# Reading an Antibody Interface, One Mutation at a Time

The target is a DUF1851 domain-containing protein from Pseudomonas.

Target sequence: MDVIQAIRESWGWVGIDPIEVVGFTGFGNLMIKDGQARYWRLCPETLSCEMIAQTREALDEISKDQAFLRGWYLQPMAEQAEKMLGPLAPGEVYHFVISPVLGGEYDMSNVRCINHVEQIRFCGDLALQIRDLPDGATVRLRVVD

Starting antibody Fv, VH then VL, each chain numbered sequentially from its first residue: VH: QVQLQESGPGLVAPSQSLSITCTVSGFSLISFDMNWVRQPPGKGLEWLGMIISRRFRFYNSALKSRLSISKDNSKSQVFLKMNSLHTDDTARYYCARDAFGGFDYWGQGTTLTVSS VL: DIVLTQSPASLSASVGETVTITCRASGNLYGVVAWYQQKQGKSPQLLVYYTDYLEDGVPSRFSGSGSGTQYSLKINSLQPDDFGSYYCQHYGSIPLTFGGGTKLEIK

Modelled complex:
Amino acid sequence: MDVIQAIRESWGWVGIDPIEVVGFTGFGNLMIKDGQARYWRLCPETLSCEMIAQTREALDEISKDQAFLRGWYLQPMAEQAEKMLGPLAPGEVYHFVISPVLGGEYDMSNVRCINHVEQIRFCGDLALQIRDLPDGATVRLRVVD
Amino acid sequence: QVQLQESGPGLVAPSQSLSITCTVSGFSLISFDMNWVRQPPGKGLEWLGMIISRRFRFYNSALKSRLSISKDNSKSQVFLKMNSLHTDDTARYYCARDAFGGFDYWGQGTTLTVSS
Amino acid sequence: DIVLTQSPASLSASVGETVTITCRASGNLYGVVAWYQQKQGKSPQLLVYYTDYLEDGVPSRFSGSGSGTQYSLKINSLQPDDFGSYYCQHYGSIPLTFGGGTKLEIK
């Protein structure tokens, strides 16, 4: 299962040309280098994929910010998930079943372990599906995991 | 150094609209979620809304029909708009940086007075 | 929307005392609770996030605790600089809400 191919297929609509994953976390945040050596953050929690740095030096500067790292790692959530669900198997991530931006709660009853490639595809397809919804719209989803 | 600075009109008549700009420096606006909070004179804090990435905006349930939040990452600015102002909207308005689980930096706030 | 009820609304204490401020929620917060200090005429400052994680630069005499619908902020050995207003806030679901505040005054 190819992470780069999943990003290209399910998130390519944001304009990313993914070449290399340079980091990832337990809740599936991805730092991605594109074909122009720019850096993108893919965030399953917020259903977003945005370029955050145009050079490695800019990325290194962002990475020094402890507040950025707090949202990157979601460390308190990851610690709770490991206690309640167990450690991640290879290729797995913790996943919010209902995304917080769609009304899901930050609670372990809303978290399960899934394959990271599946998370990437699911979140990218969902983000595309809802891209044109008005601000503040109520969304009711019938998604079965 | 992380800094947030709100600027707004100060005094506005009832039924008019408010536009407040939060200008940030010392961090990339694209990397953080942003929130708006207000505080009426002598009263507590009231969350108004948030913007997550360029796409998701959430608002206080009672004020939702009157609020709009947007941002311009290239200008390092976040915008709050509020329509149909009442005298009850008189407050100090803050923008705040969201560091998941808490707002770690706040602006100094700007006072809005709604009076005829 | 989740309502946060802080108690007490007002508290008088002396330097050197230990105080506890409580925040009760109308629904489960799942530990996603923050505490802020606001000195008169100033912006709020984050003290504690995610129930009991101390923000950088906050003295260790501050501590948070709680679970479910009950959360507390404890201040050991009060210092003159600790007097002001304190607010709890949840991030357990959207919309976010603040507690009504607790004013801590010198006795």

All structures here are computed models, and whether each change strengthens, weakens or preserves binding is likewise a computed judgment, not a measurement.

## Trial 1: VL G92->L

Take G92 in CDR-L3 of VL and replace it with leucine. Is this variant likely to gain or lose affinity for the target?

Result: Likely to gain affinity, and by a large predicted margin. In the parent sequence, VL G92 offers the target only its backbone, which hydrogen-bonds with the backbone of target Y106. L92 keeps that bond and adds a side chain that lies against target E105 and Y106. There is a cost nearby, since VL Y30 gives up its hydrogen bond and its packing contact with E105. The likely reason for the net gain is that leucine brings hydrophobic surface to an aromatic neighbor where glycine has no side chain at all. L92 joins the parent sequence.

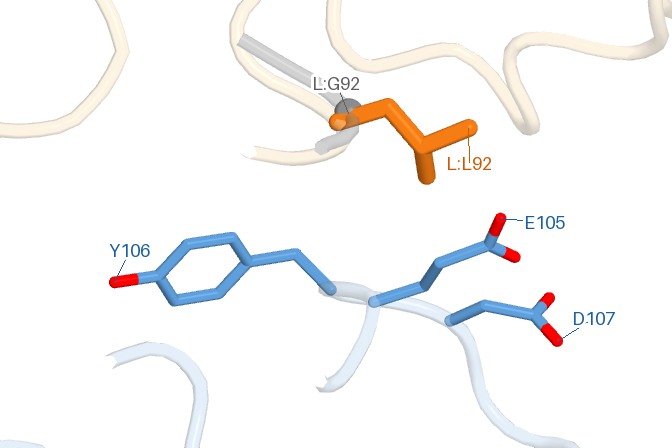
VL G92->L beside target E105, Y106 and D107, with the old side chain gray, the new one orange and the target residues blue. The close-ups each come from a single predicted structure, whose polar contacts are dashed; some don't hold up in repeat predictions, and the text doesn't count them.

## Trial 2: VH R55->W

R55 sits in CDR-H2 of VH. Where would the tryptophan variant stand relative to the parent sequence in binding the target?

Result: Far behind it, by prediction. R55 uses its side chain to hydrogen-bond to the backbone of target R131, and it also packs against that residue. With W55 the model no longer settles on a dependable placement of the antibody, so no replacement contacts can be read. Perhaps tryptophan's bulk is hard to accommodate here, though that is only an inference. R55 stays in the parent sequence.

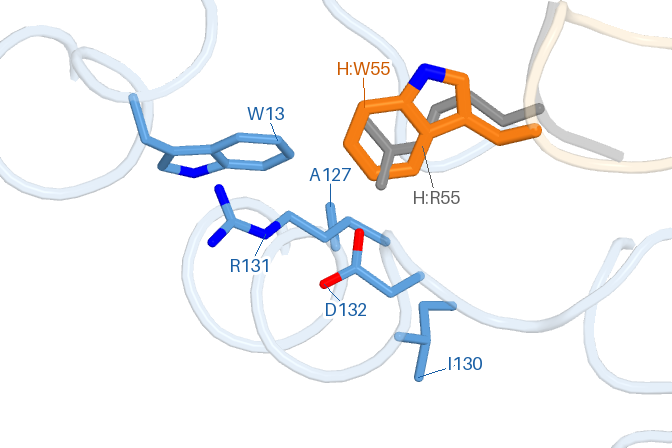
VH R55->W, laid onto the earlier design's pose, near target W13, A127, I130, R131 and D132.

## Trial 3: VH F100->W

Briefly: VH F100->W, in CDR-H3, and binding?

Result: No real effect expected. F100 rests against target R70, L74, M77 and Y106. W100 touches all four and reaches P76 as well. The extra contact brings no predicted advantage. Both side chains are large and aromatic, which probably explains why one can stand in for the other. The parent sequence keeps F100.

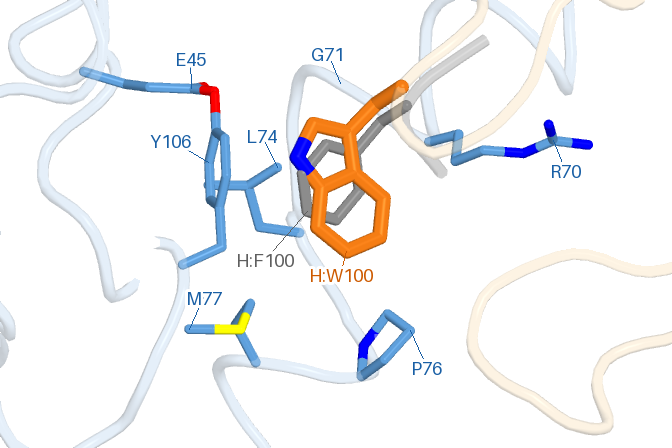
VH F100->W with target E45, R70, G71, L74, P76, M77 and Y106.

## Trial 4: VH R55->E

Return to VH R55, this time with a reversal of charge. If the glutamate variant were made, would it lose its grip on the target?

Result: Yes, its grip would be expected to loosen greatly. The arginine's hydrogen bond to the backbone of target R131, and its packing there, are what the parent sequence has at stake. For E55 the model finds no placement it can trust. Charge alone does not account for this, because a negative side chain might have been expected to suit a neighboring arginine. The contacts leave the result unexplained, and R55 remains.

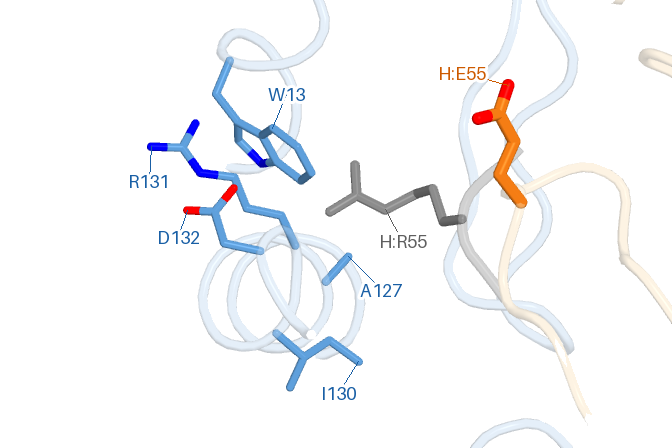
VH R55->E, laid onto the earlier design's pose, near target W13, A127, I130, R131 and D132.

## Trial 5: VL Y53->K

VL Y53 belongs to CDR-L2. Is the lysine variant likely to gain or lose affinity?

Result: Likely to lose affinity, and heavily. Y53 lies against target P76 and hydrogen-bonds to target E79. A lysine might seem a natural partner for that glutamate, yet the predicted complex loses its reliable arrangement. One inference is that a positive charge near E79 does not make up for the lost aromatic surface against P76. Y53 is retained.

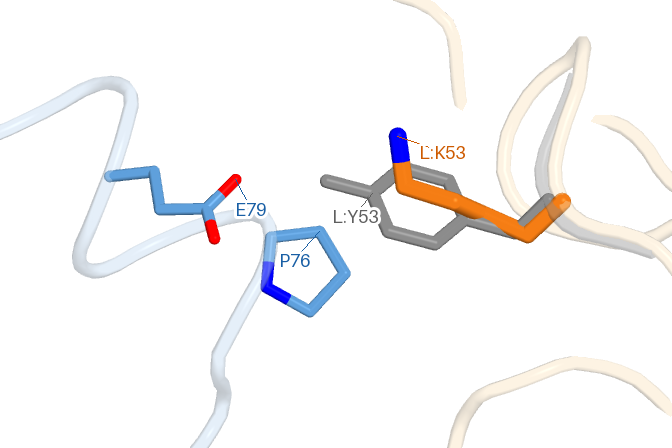
VL Y53->K, laid onto the earlier design's pose, with target P76 and E79.

## Trial 6: VH S53->G

Now a small change in CDR-H2. Where does the VH S53->G variant stand against the parent sequence?

Result: Far behind, according to the prediction. What makes this one awkward to teach is how little S53 does: it only grazes target S48 and E50. G53 holds no lasting contact with the target. Losing such slight contacts seems too small a change to explain so large a predicted drop, and nothing else in the interface accounts for it. The serine stays.

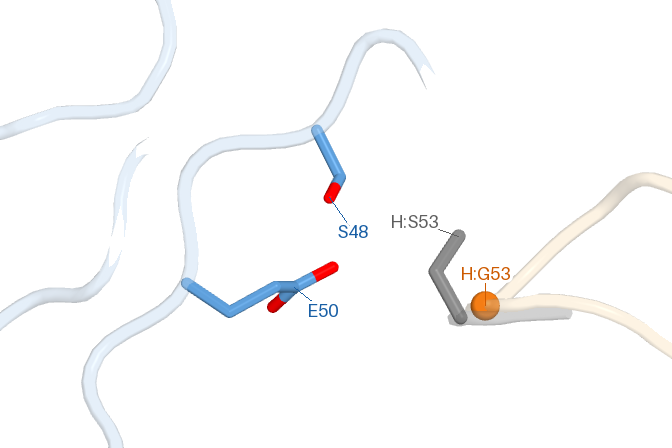
VH S53->G with target S48 and E50.

## Trial 7: VL Y49->Q

VL Y49 is a framework residue, outside the CDR loops, but it still meets the target. Briefly: Y49->Q and binding?

Result: A severe impairment is predicted. The tyrosine packs against target R70. With Q49 in its place, the model cannot position the antibody with confidence. Glutamine is polar but has no aromatic ring, and the loss of that ring beside the arginine is a plausible cause. Y49 stays in the parent sequence.

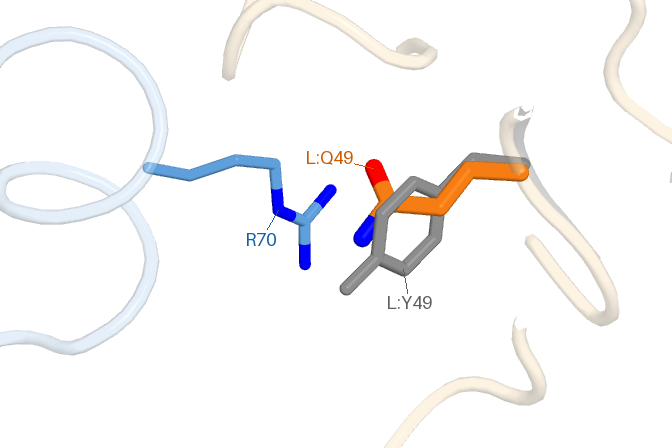
VL Y49->Q, laid onto the earlier design's pose, with target R70.

## Trial 8: VH F32->W

Phenylalanine and tryptophan meet again, now in CDR-H1. If the VH F32->W variant were made, would it lose its grip?

Result: Yes, a large loss of grip is expected. F32 rests on target A67 and F68. Once it becomes W32, the modelled complex has no trustworthy arrangement. Both residues are aromatic, so the likelier problem is size: the larger side chain may not fit against this surface. F32 is kept.

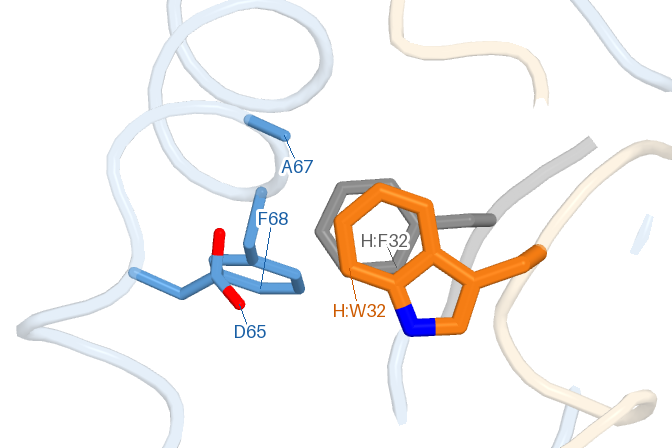
VH F32->W with target D65, A67 and F68.

## Trial 9: VL Y91->E

VL Y91 is in CDR-L3, next to the L92 already in the parent sequence. Would the glutamate variant be likely to gain or lose affinity?

Result: Likely to lose a great deal. Y91 packs against target Y106. E91 leaves the model without a convincing pose. The mutation introduces a negative charge into a neighborhood that includes target E105, itself acidic, so repulsion is a reasonable inference. Y91 remains.

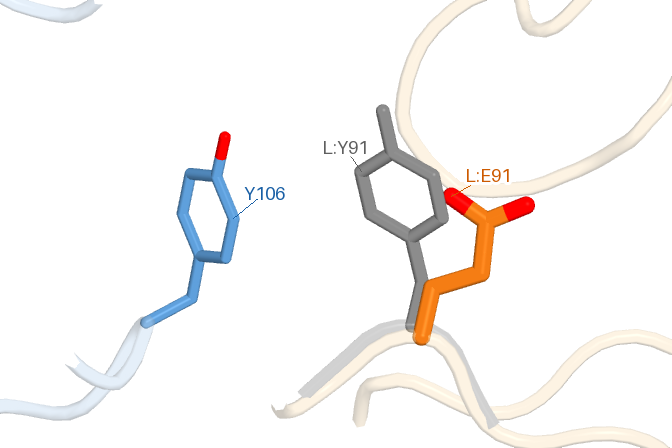
VL Y91->E with target Y106.

## Trial 10: VH S31->A

Take the hydroxyl group off S31 in CDR-H1, leaving alanine. Where does this variant stand relative to the parent sequence?

Result: Ahead of it, by a clear predicted margin. S31 packs against target F68. A31 keeps that contact, adds one with target I62, and gains a hydrogen bond from its backbone to target R41. Its surroundings shift too: VH S28 now meets I62, F32 meets D65 and F100 meets G71, while I30 no longer touches E50. A likely contributor is that alanine, without a polar hydroxyl, is better suited to the hydrophobic I62 and F68. A31 enters the parent sequence alongside VL L92.

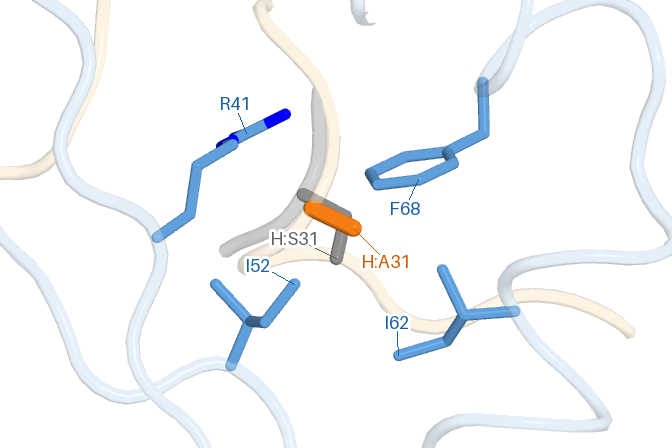
VH S31->A with target R41, I52, I62 and F68.

## Trial 11: VH Y59->S

Y59 lies toward the end of CDR-H2. Briefly: VH Y59->S and binding?

Result: No meaningful effect is predicted. The tyrosine makes only a marginal contact with target D135, and S59 makes no stable one. Here a large side chain is cut down to a small one at little expected cost, presumably because it was contributing little to begin with. The parent sequence keeps Y59.

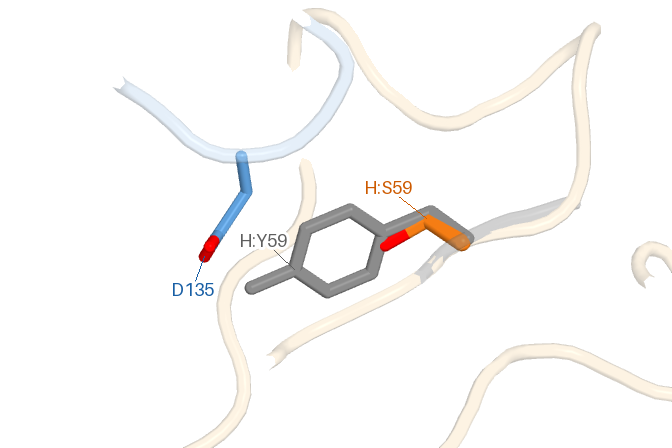
VH Y59->S with target D135.

## Trial 12: VL Y91->T

Back to VL Y91, now with a small, uncharged replacement. If the threonine variant were made, would its grip on the target change?

Result: No, its grip is expected to stay about the same. Y91 packs against target Y106, whereas T91 makes only a faint contact there. Meanwhile VL L92 gains packing on Y106, and the backbone hydrogen bond from VH A31 to target R41 disappears. L92 may be covering for the missing ring. Set beside the glutamate variant, this suggests that position 91 can do without an aromatic side chain but not take a negative charge. Y91 stays.

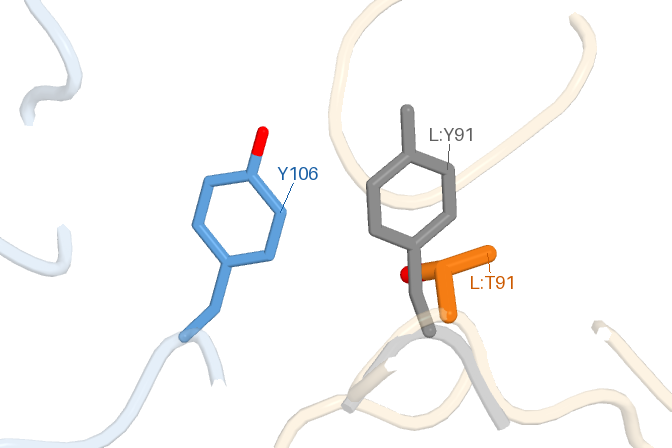
VL Y91->T with target Y106.

## Trial 13: VL I94->R

Further along CDR-L3, I94 only brushes target P100. Is the arginine variant likely to gain or lose affinity?

Result: Likely to gain affinity, by a clear margin. R94 hydrogen-bonds to target Y106 and packs against it, giving the position a substantial contact. Elsewhere, VH R55 gains a salt bridge with target D135, and VH F100 loses its contact with G71. The inference is that a long, polar side chain can use Y106 in ways that isoleucine cannot. R94 is carried forward with L92 and VH A31.

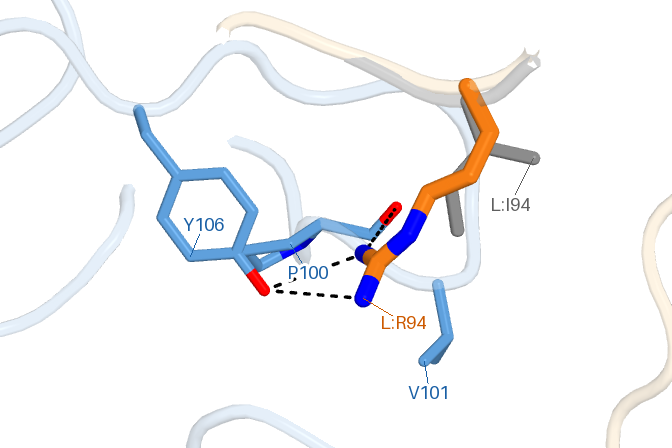
VL I94->R with target P100, V101 and Y106.

## Trial 14: VH R55->Y

VH R55 is now more deeply engaged than before. Where does the tyrosine variant stand relative to the parent sequence?

Result: Level with it, by prediction. The R55 side chain hydrogen-bonds to the backbone of target I130, R131 and L133, packs on R131 and forms a salt bridge with D135. Y55 loses the hydrogen bonds and the salt bridge, keeps the packing on R131 and adds a contact with W13. That aromatic packing may offset the lost polar contacts. Tryptophan and glutamate were both predicted to fail here, but in an earlier parent sequence, so the comparison is not exact. R55 remains.

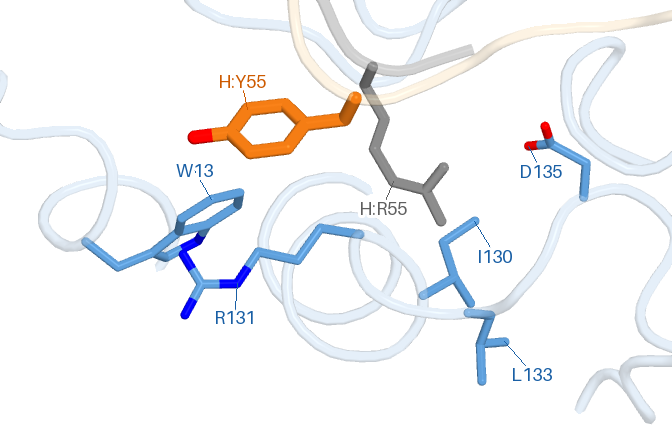
VH R55->Y with target W13, I130, R131, L133 and D135.

## Trial 15: VL Y50->T

Y50 is in CDR-L2, close to Y53. Briefly: VL Y50->T and binding?

Result: No appreciable effect is expected. Y50 packs against target P76, and so does T50 despite its smaller size. VL Y53 also picks up packing on target E79. Since the P76 contact survives, the full tyrosine ring is probably not essential at this position. Y50 stays in the parent sequence.

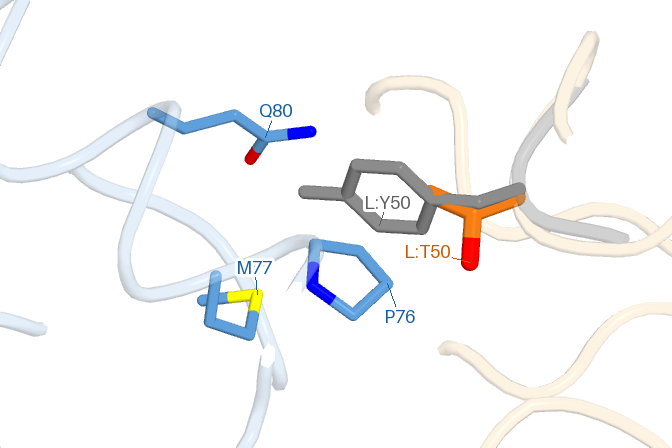
VL Y50->T with target P76, M77 and Q80.

## The final design

The best design carries three mutations: VL G92->L, VH S31->A and VL I94->R. It is predicted to bind far better than the starting antibody, and its modelled interface is confident.

Final antibody Fv, VH then VL: VH: QVQLQESGPGLVAPSQSLSITCTVSGFSLIAFDMNWVRQPPGKGLEWLGMIISRRFRFYNSALKSRLSISKDNSKSQVFLKMNSLHTDDTARYYCARDAFGGFDYWGQGTTLTVSS VL: DIVLTQSPASLSASVGETVTITCRASGNLYGVVAWYQQKQGKSPQLLVYYTDYLEDGVPSRFSGSGSGTQYSLKINSLQPDDFGSYYCQHYLSRPLTFGGGTKLEIK

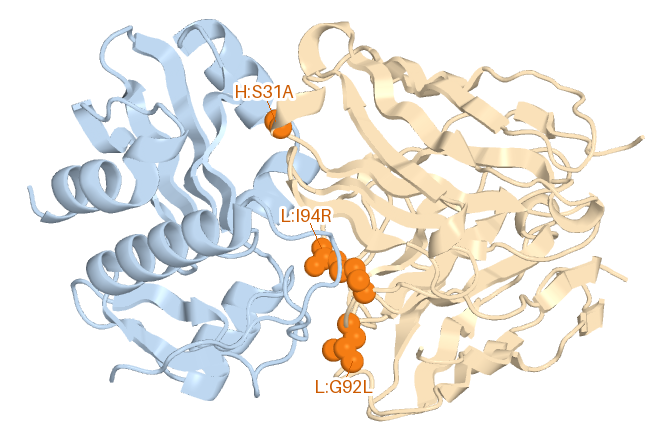
The whole final complex, with the target pale blue, the binder pale orange and the side chains that differ from the start shown as orange spheres.

## What this target wants from a binder

The predictions favor building around target Y106. VL position 92 does well with a hydrophobic side chain that keeps the backbone hydrogen bond, and position 94 with a long, polar arginine. At VL 91, tyrosine and threonine are predicted to be equivalent, while glutamate is strongly disfavored.

Around target I62, A67 and F68, the predictions favor small, nonpolar alanine at VH 31 and phenylalanine at VH 32. Tryptophan at 32 is best avoided. At VH 100, which faces R70, L74, M77 and Y106, either phenylalanine or tryptophan appears to serve.

Along the P76, E79 and R70 side, VL Y49 and Y53 look worth keeping: glutamine at 49 and lysine at 53 are each predicted to be costly. VL 50 is more forgiving, accepting threonine.

VH 55 favors arginine or tyrosine over tryptophan or glutamate, although tyrosine was tried in a later background and the glutamate result lacks a clear explanation. VH S53 is also best left alone, for reasons the contacts do not reveal. VH Y59 seems free to change.

One more feature deserves a look: VH D104 sits near target D65, two like charges close together, while VH R97 forms a salt bridge with that same aspartate. No mutation tested either residue, so their value remains open.